Ranking minibinder mutants against nitrile hydratase subunit beta

The target is nitrile hydratase subunit beta.

Target sequence: MNTKPSQAWEHVQLAAKLADLKEEHYRTVLTLSAMLELFIEKGILSREELENKAEALDAQLESLISASLRPMG

Starting binder: SSLSKLLFLVLIATLVKVAIAIANGKSADEALEEVDRAIEEGKERAKRLFPDDPLMREIANELIDDQRTDIKAAVRRIYAS

Modelled complex:
């Protein structure tokens, strides 16, 4: 695959951002997993509230995709 | 970045679905299946978010698979305790 110098530079920039993002998200996963374990242990999560949150998160994901597509037309 | 937002929302949505499975009394295997289902949905969203960027899709899929691995480990810990 032919990669021009400017494309190679863009891929290097993307790889650097990826490494930073991976570190941030790894720490986020560890923290949220520990919080989930504590919340379950303490019995403070409501099934209904969790279901409402899941629906809201799915809607946020669809909105992210829609907003990304609007600039492209 | 759109990649950062995607990864965060997929992570949180997956963890919430795990919490729902646990609250509904699902078995460990059923909760792990919910993780796989949520992860595959995240990958489908990555494909739609980056329709003309196969490198970005590959990167997103790799990071989402990393999330799958870590979340499954957490599920196993929760059920073992």
């Amino acid at each position: 695959m032919n990669t021009k110098p400017s494309q190679a530079w863009e891929h290097v920039q993307l790889a650097a951002k990826l490494a930073d993002l991976k570190e941030e998200h790894y720490r986020t996963v560890l923290t949220l997993s520990a919080m989930l374990e504590l919340f379950i242990e303490k019995g403070i999560l409501s099934r209904e509230e969790l279901e409402n949150k899941a629906e809201a998160l799915d809607a946020q994901l669809e909105s992210l995709i829609s907003a990304s597509l609007r600039p492209m037309g | 970045s759109s990649l950062s937002k995607l990864l965060f929302l997929v992570l949180i949505a997956t963890l919430v679905k795990v919490a729902i499975a646990i609250a509904n009394g699902k078995s460990a295997d059923e909760a792990l299946e919910e993780v796989d289902r949520a992860i595959e949905e995240g990958k489908e969203r990555a494909k739609r978010l980056f329709p003309d960027d196969p490198l970005m899709r590959e990167i997103a899929n790799e990071l989402i698979d990393d999330q799958r691995t870590d979340i499954k480990a957490a599920v196993r810990r929760i059920y073992a305790s």

All structures and binding effects below come from computation, and none has been measured.

The first mutant is Leu7Arg, in helix 1 of the binder. The starting design cannot be placed reliably on the target, so the leucine's contacts are unknown. This variant is predicted to be a weaker binder than the start. It has no dependable pose either, so no contact explains the result, and the start remains the running best.

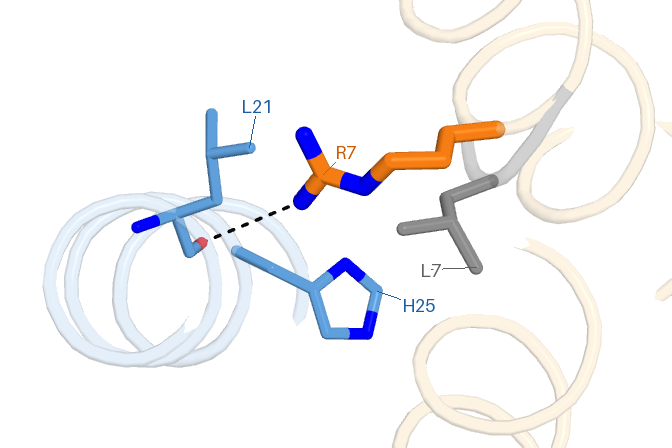
Leu7Arg with target Leu21 and His25, showing the old side chain in gray, the new one in orange and target residues in blue. Throughout, dashed lines are the polar contacts of just the one model drawn; only those that persist from model to model count as bonds in the text.

Asp70Ile replaces an acidic residue in binder helix 3, whose contacts are likewise unknown. The mutation is predicted to favor complex formation, and this mutant becomes the running best. The binder now has a well-defined pose, with Ile70 resting against target Tyr26, Val29 and Leu30. That hydrophobic patch probably suits a branched hydrocarbon better than a carboxylate, which is costly to strip of water.

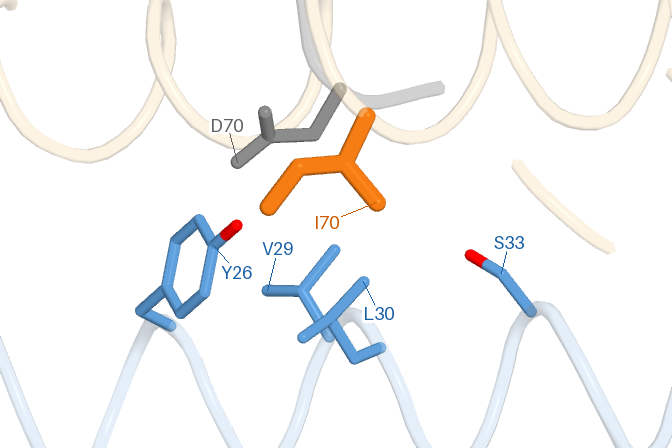
Asp70Ile with target Tyr26, Val29, Leu30 and Ser33.

Lys17Leu changes a helix 1 lysine that forms a salt bridge with target Asp58. In the model, this variant binds far less strongly than the running best, so the lysine stays. The mutant can no longer be positioned with confidence. Leucine cannot pair with a carboxylate, which suggests that a positive charge near Asp58 helps hold the binder in place.

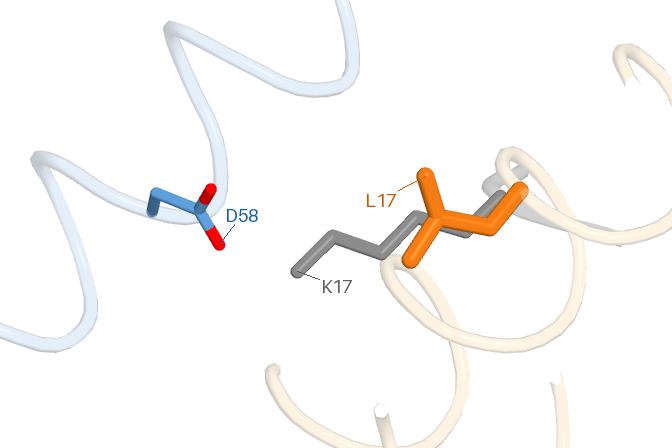
Lys17Leu laid onto the earlier design's pose, with target Asp58.

Ala13Arg sits one turn earlier in helix 1, where the alanine touches target Leu57. Under this mutation the interface is expected to become much stronger, and it is carried forward. Arg13 lies against target Leu57 and Asp58 and forms a salt bridge with the latter. Binder Lys17 gives up its own bridge, and binder Glu41 is no longer close to Asp58. The gain plausibly comes from combining packing and charge pairing in one side chain, along with less repulsion between the two acids.

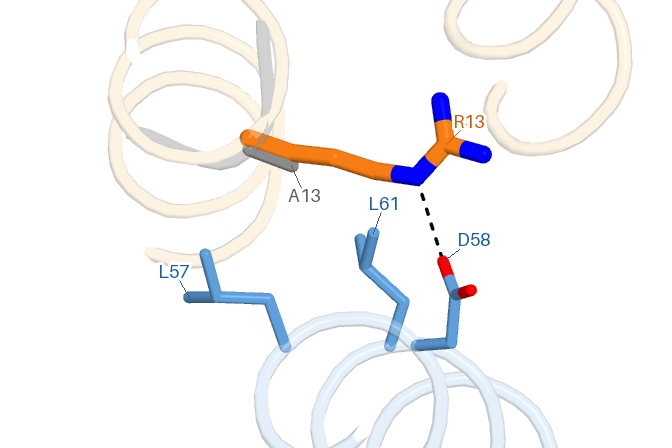
Ala13Arg with target Leu57, Asp58 and Leu61.

Ile20Trp enlarges a helix 1 residue that packs against target Leu50 and Glu51. The variant is predicted to be a far weaker binder than the running best and is dropped. The tryptophan hydrogen bonds to Glu51 but loses the isoleucine's packing. A broad, rigid ring seems to fit poorly here, and the polar contact apparently does not compensate.

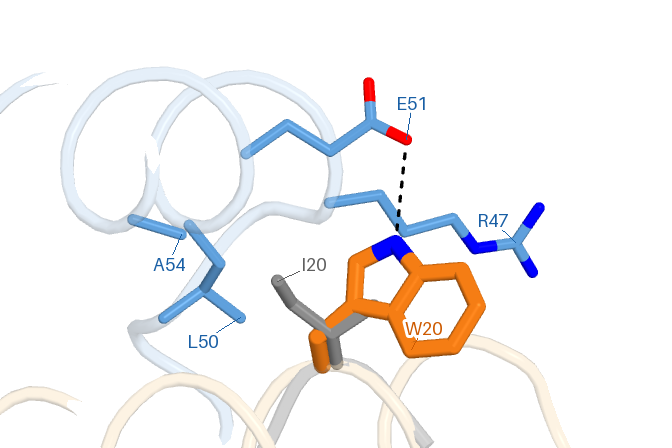
Ile20Trp with target Arg47, Leu50, Glu51 and Ala54.

Leu9Val shortens a helix 1 side chain that contacts target Gln60 and Leu61. It is computed to disfavor complex formation heavily, so Leu9 is retained. The mutant has no reliable pose to inspect. Valine may be too short to reach the same surface, and its beta branching also makes it a poorer helix former.

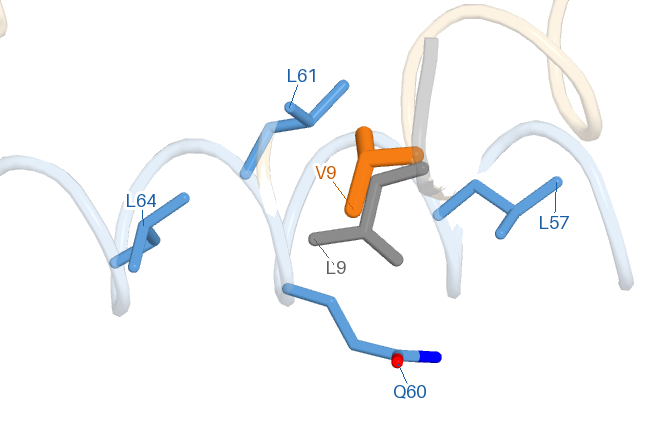
Leu9Val laid onto the earlier design's pose, with target Leu57, Gln60, Leu61 and Leu64.

Asn24Arg is at the end of helix 1, where the asparagine hydrogen bonds to target Arg47. Predicted binding is much weaker than for the running best, which stands. The arginine instead forms salt bridges with target Glu51 and Glu55, and contacts shift along the helix. Binder Leu9 trades target Gln60 for Ile65, and binder Val18 picks up target Leu36, while binder Lys5 and Ile12 lose target Leu64 and Leu57, respectively. The new salt bridges may come at the price of a less well seated helix.

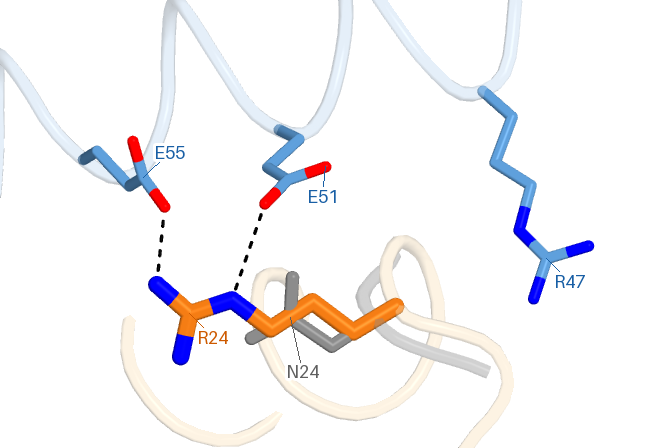
Asn24Arg with the old binder laid onto the new pose, showing target Arg47, Glu51 and Glu55.

Ser2Asn is at the other end of helix 1, where the serine only grazes target Leu64. The modelled interface becomes stronger, and the mutation joins the running best. Asn2 makes only glancing contact with target Leu64 and Ser68, while binder Gln67 gains packing against target Val29. A subtle change in seating is possible, but the local contacts do not explain the gain.

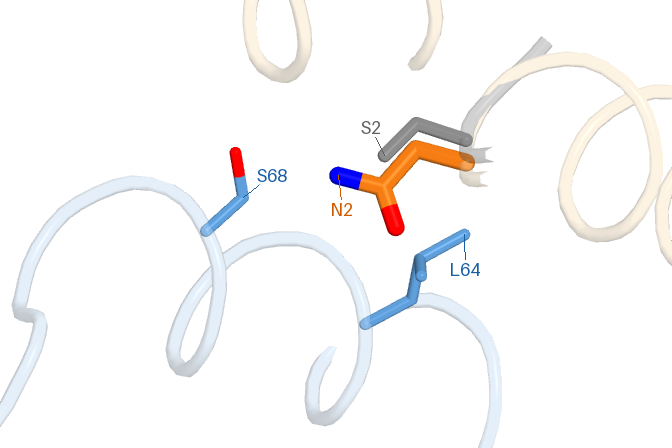
Ser2Asn with target Leu64 and Ser68.

Ile22Val trims a helix 1 residue that leans on target Ile40. This variant is predicted to be about the same as the running best in binding, and it is not kept. Valine still reaches Ile40, so the extra carbon appears dispensable. Elsewhere, binder Val18 and Arg77 gain packing with target Leu36 and Glu37, respectively, and binder Leu63 loses a backbone hydrogen bond to target His25.

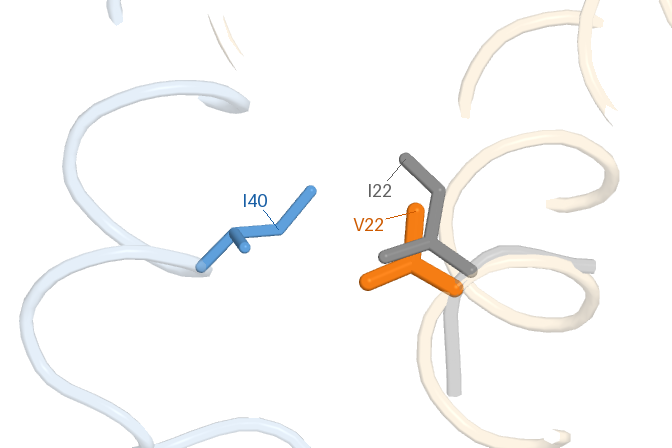
Ile22Val with target Ile40.

Asp66Asn neutralizes a helix 3 residue that forms a salt bridge with target Lys22. The prediction is that it disfavors complex formation, so Asp66 stays. The asparagine has no lasting contact with the target. Binder Ala23, Leu63 and Gln67 also lose contacts with target Arg47, His25 and Val29, respectively. Since the two side chains are nearly the same size, the missing charge is the likely cause.

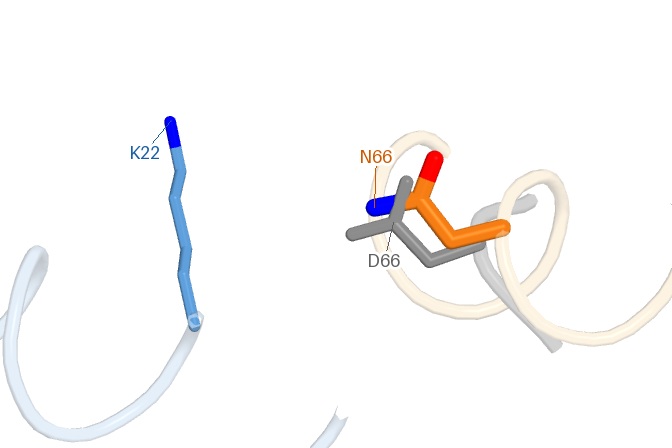
Asp66Asn with target Lys22.

Leu15Val alters the middle of helix 1, where the leucine spans target Leu32 and Leu36. The variant is computed to bind less strongly than the running best and is set aside. Valine reaches only Leu36. Binder Ile12, Arg77 and Ile78 pick up contacts, while binder Gln67 loses target Val29. These adjustments seem not to replace a side chain long enough to cover both target leucines.

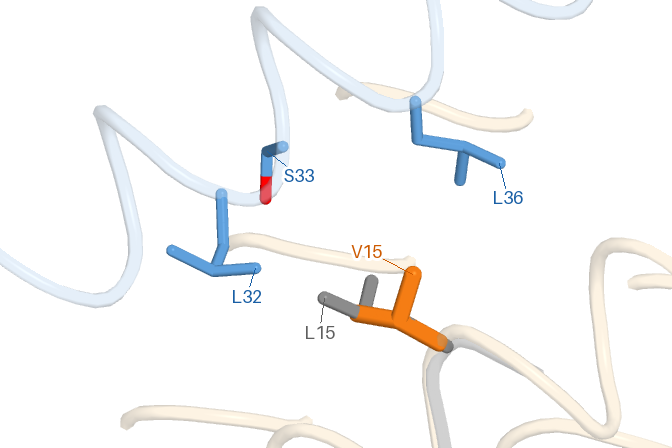
Leu15Val with target Leu32, Ser33 and Leu36.

Ile12Phe puts an aromatic ring at a helix 1 position that touches target Leu57. The interface is expected to become neither appreciably stronger nor weaker, and Ile12 remains. Phenylalanine keeps Leu57 and adds target Lys53, which binder Val16 now also touches, and binder Leu11 gains target Thr28. There appears to be room for the ring, but the added contacts bring no clear benefit.

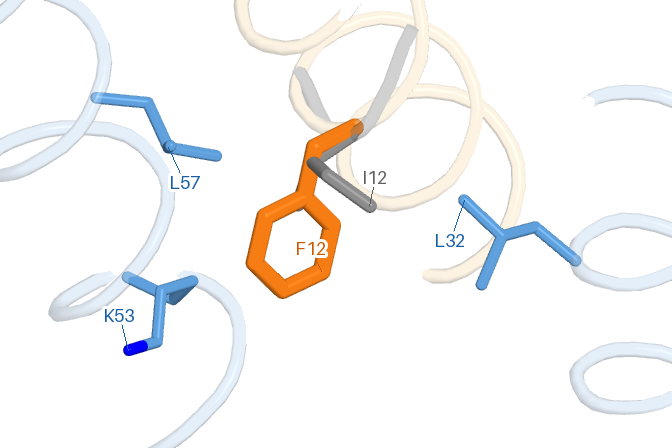
Ile12Phe with target Leu32, Lys53 and Leu57.

Leu7Phe returns to position 7 of helix 1, where the leucine now sits against target His25. This variant is predicted to be a much weaker binder than the running best, so the leucine is kept. The ring contacts target His25 and Val29, but binder Leu63 loses its packing and backbone hydrogen bond to His25, and binder Gln67 loses its hydrogen bond to the same residue. The bulkier side chain probably crowds helix 3 away from the histidine.

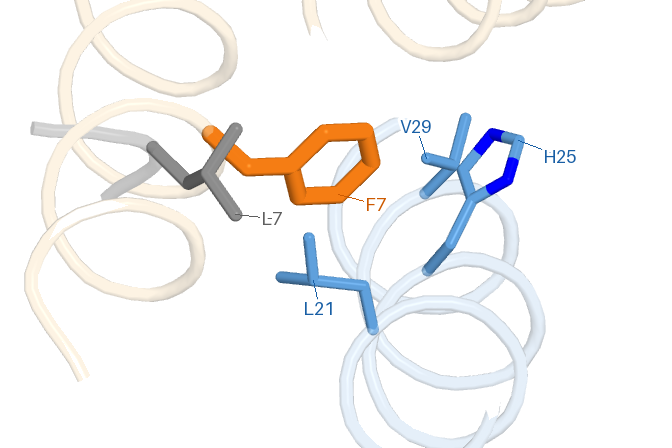
Leu7Phe with target Leu21, His25 and Val29.

Asn24Ser shrinks the residue at the end of helix 1, which in the running best only brushes target Arg47. It is predicted to leave complex formation essentially unaffected and is not carried forward. Serine hydrogen bonds to Arg47, while binder Ala23 loses its packing there. Taken with Asn24Arg, this suggests that the position accommodates small polar residues better than a long, positively charged one.

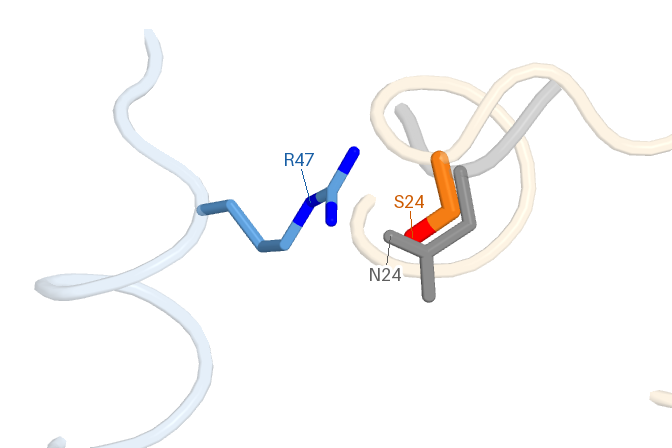
Asn24Ser with target Arg47.

Ala23Glu changes the neighboring helix 1 residue, which packs against target Arg47 and makes a backbone hydrogen bond to it. In the model, this variant binds more strongly and becomes the running best. Glu23 lies against Leu45 in a target loop, and binder Arg77 gains packing with target Glu37. No salt bridge to Arg47 appears, so the benefit may come from the longer side chain's packing, perhaps helped by a looser attraction to that arginine.

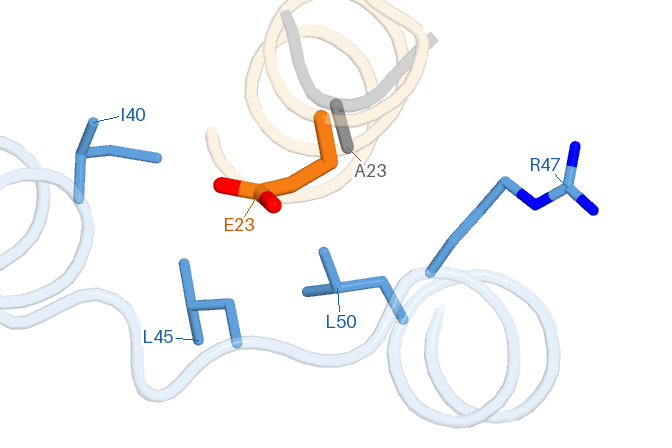
Ala23Glu with target Ile40, Leu45, Arg47 and Leu50.

Leu63Ala cuts back a helix 3 residue that contacts target Leu21, Lys22 and His25, with a backbone hydrogen bond to the histidine. The predicted interface stays about as strong, and the running best is unchanged. Alanine scarcely reaches His25, while binder Leu3 now meets target Leu21. That may partly compensate, or Leu63 may contribute less than its contacts suggest.

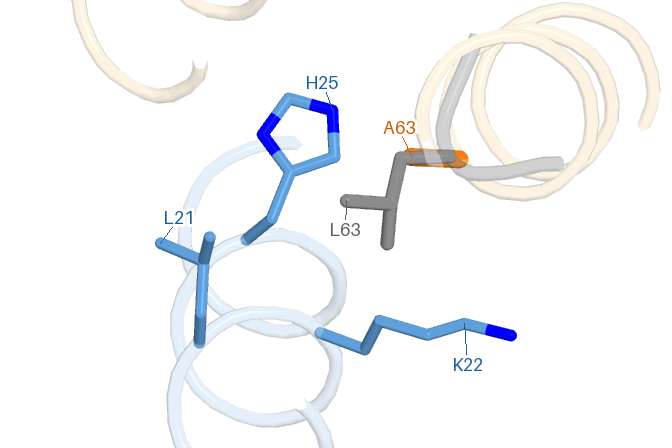
Leu63Ala with target Leu21, Lys22 and His25.

The best design overall is Ser2Asn + Ala13Arg + Ala23Glu + Asp70Ile. It has a confidently modelled interface and is predicted to bind far better than the start.

Final binder: SNLSKLLFLVLIRTLVKVAIAIENGKSADEALEEVDRAIEEGKERAKRLFPDDPLMREIANELIDDQRTIIKAAVRRIYAS

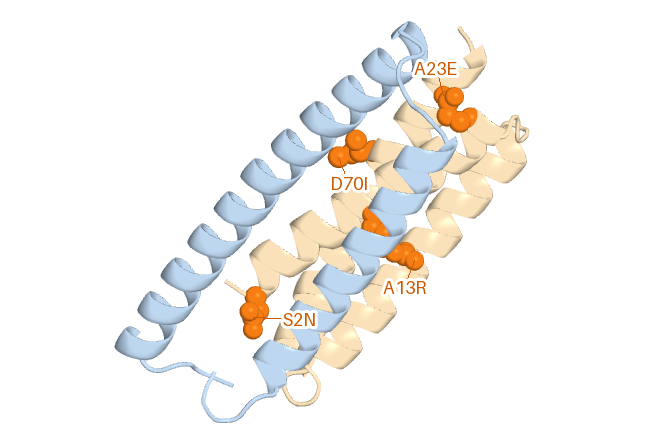
The whole final complex, with the target in pale blue, the binder in pale orange and the side chains that differ from the start as orange spheres.

For this target, the predictions favor aliphatic side chains on binder helices 1 and 3 laid against the target's helices. That means isoleucine at binder position 70 for target Tyr26, Val29 and Leu30, and at 20 for target Leu50 and Glu51. It also means leucine at 7 for target His25, at 9 for target Gln60 and Leu61, and at 15 for target Leu32 and Leu36.

Around that packing they favor complementary charges, above all binder Arg13 facing target Asp58. An acid at binder position 66 is also preferred, although its bridge to target Lys22 is not among the final model's contacts. That model also pairs binder Arg45 with target Asp58 and Glu62, binder Arg48 with Glu62, and binder Arg77 with target Glu37, but no mutant tests these arginines. At the ends of helix 1, Asn2 and Glu23 are favored for less certain reasons, with a small polar residue at 24.

Binder positions 12, 22 and 63 tolerate the size changes tried. The predictions argue against aromatic bulk at 7 and 20, valine at 9 and 15, arginine at 7 and 24, aspartate at 70, and leaving target Asp58 without a positive partner on helix 1.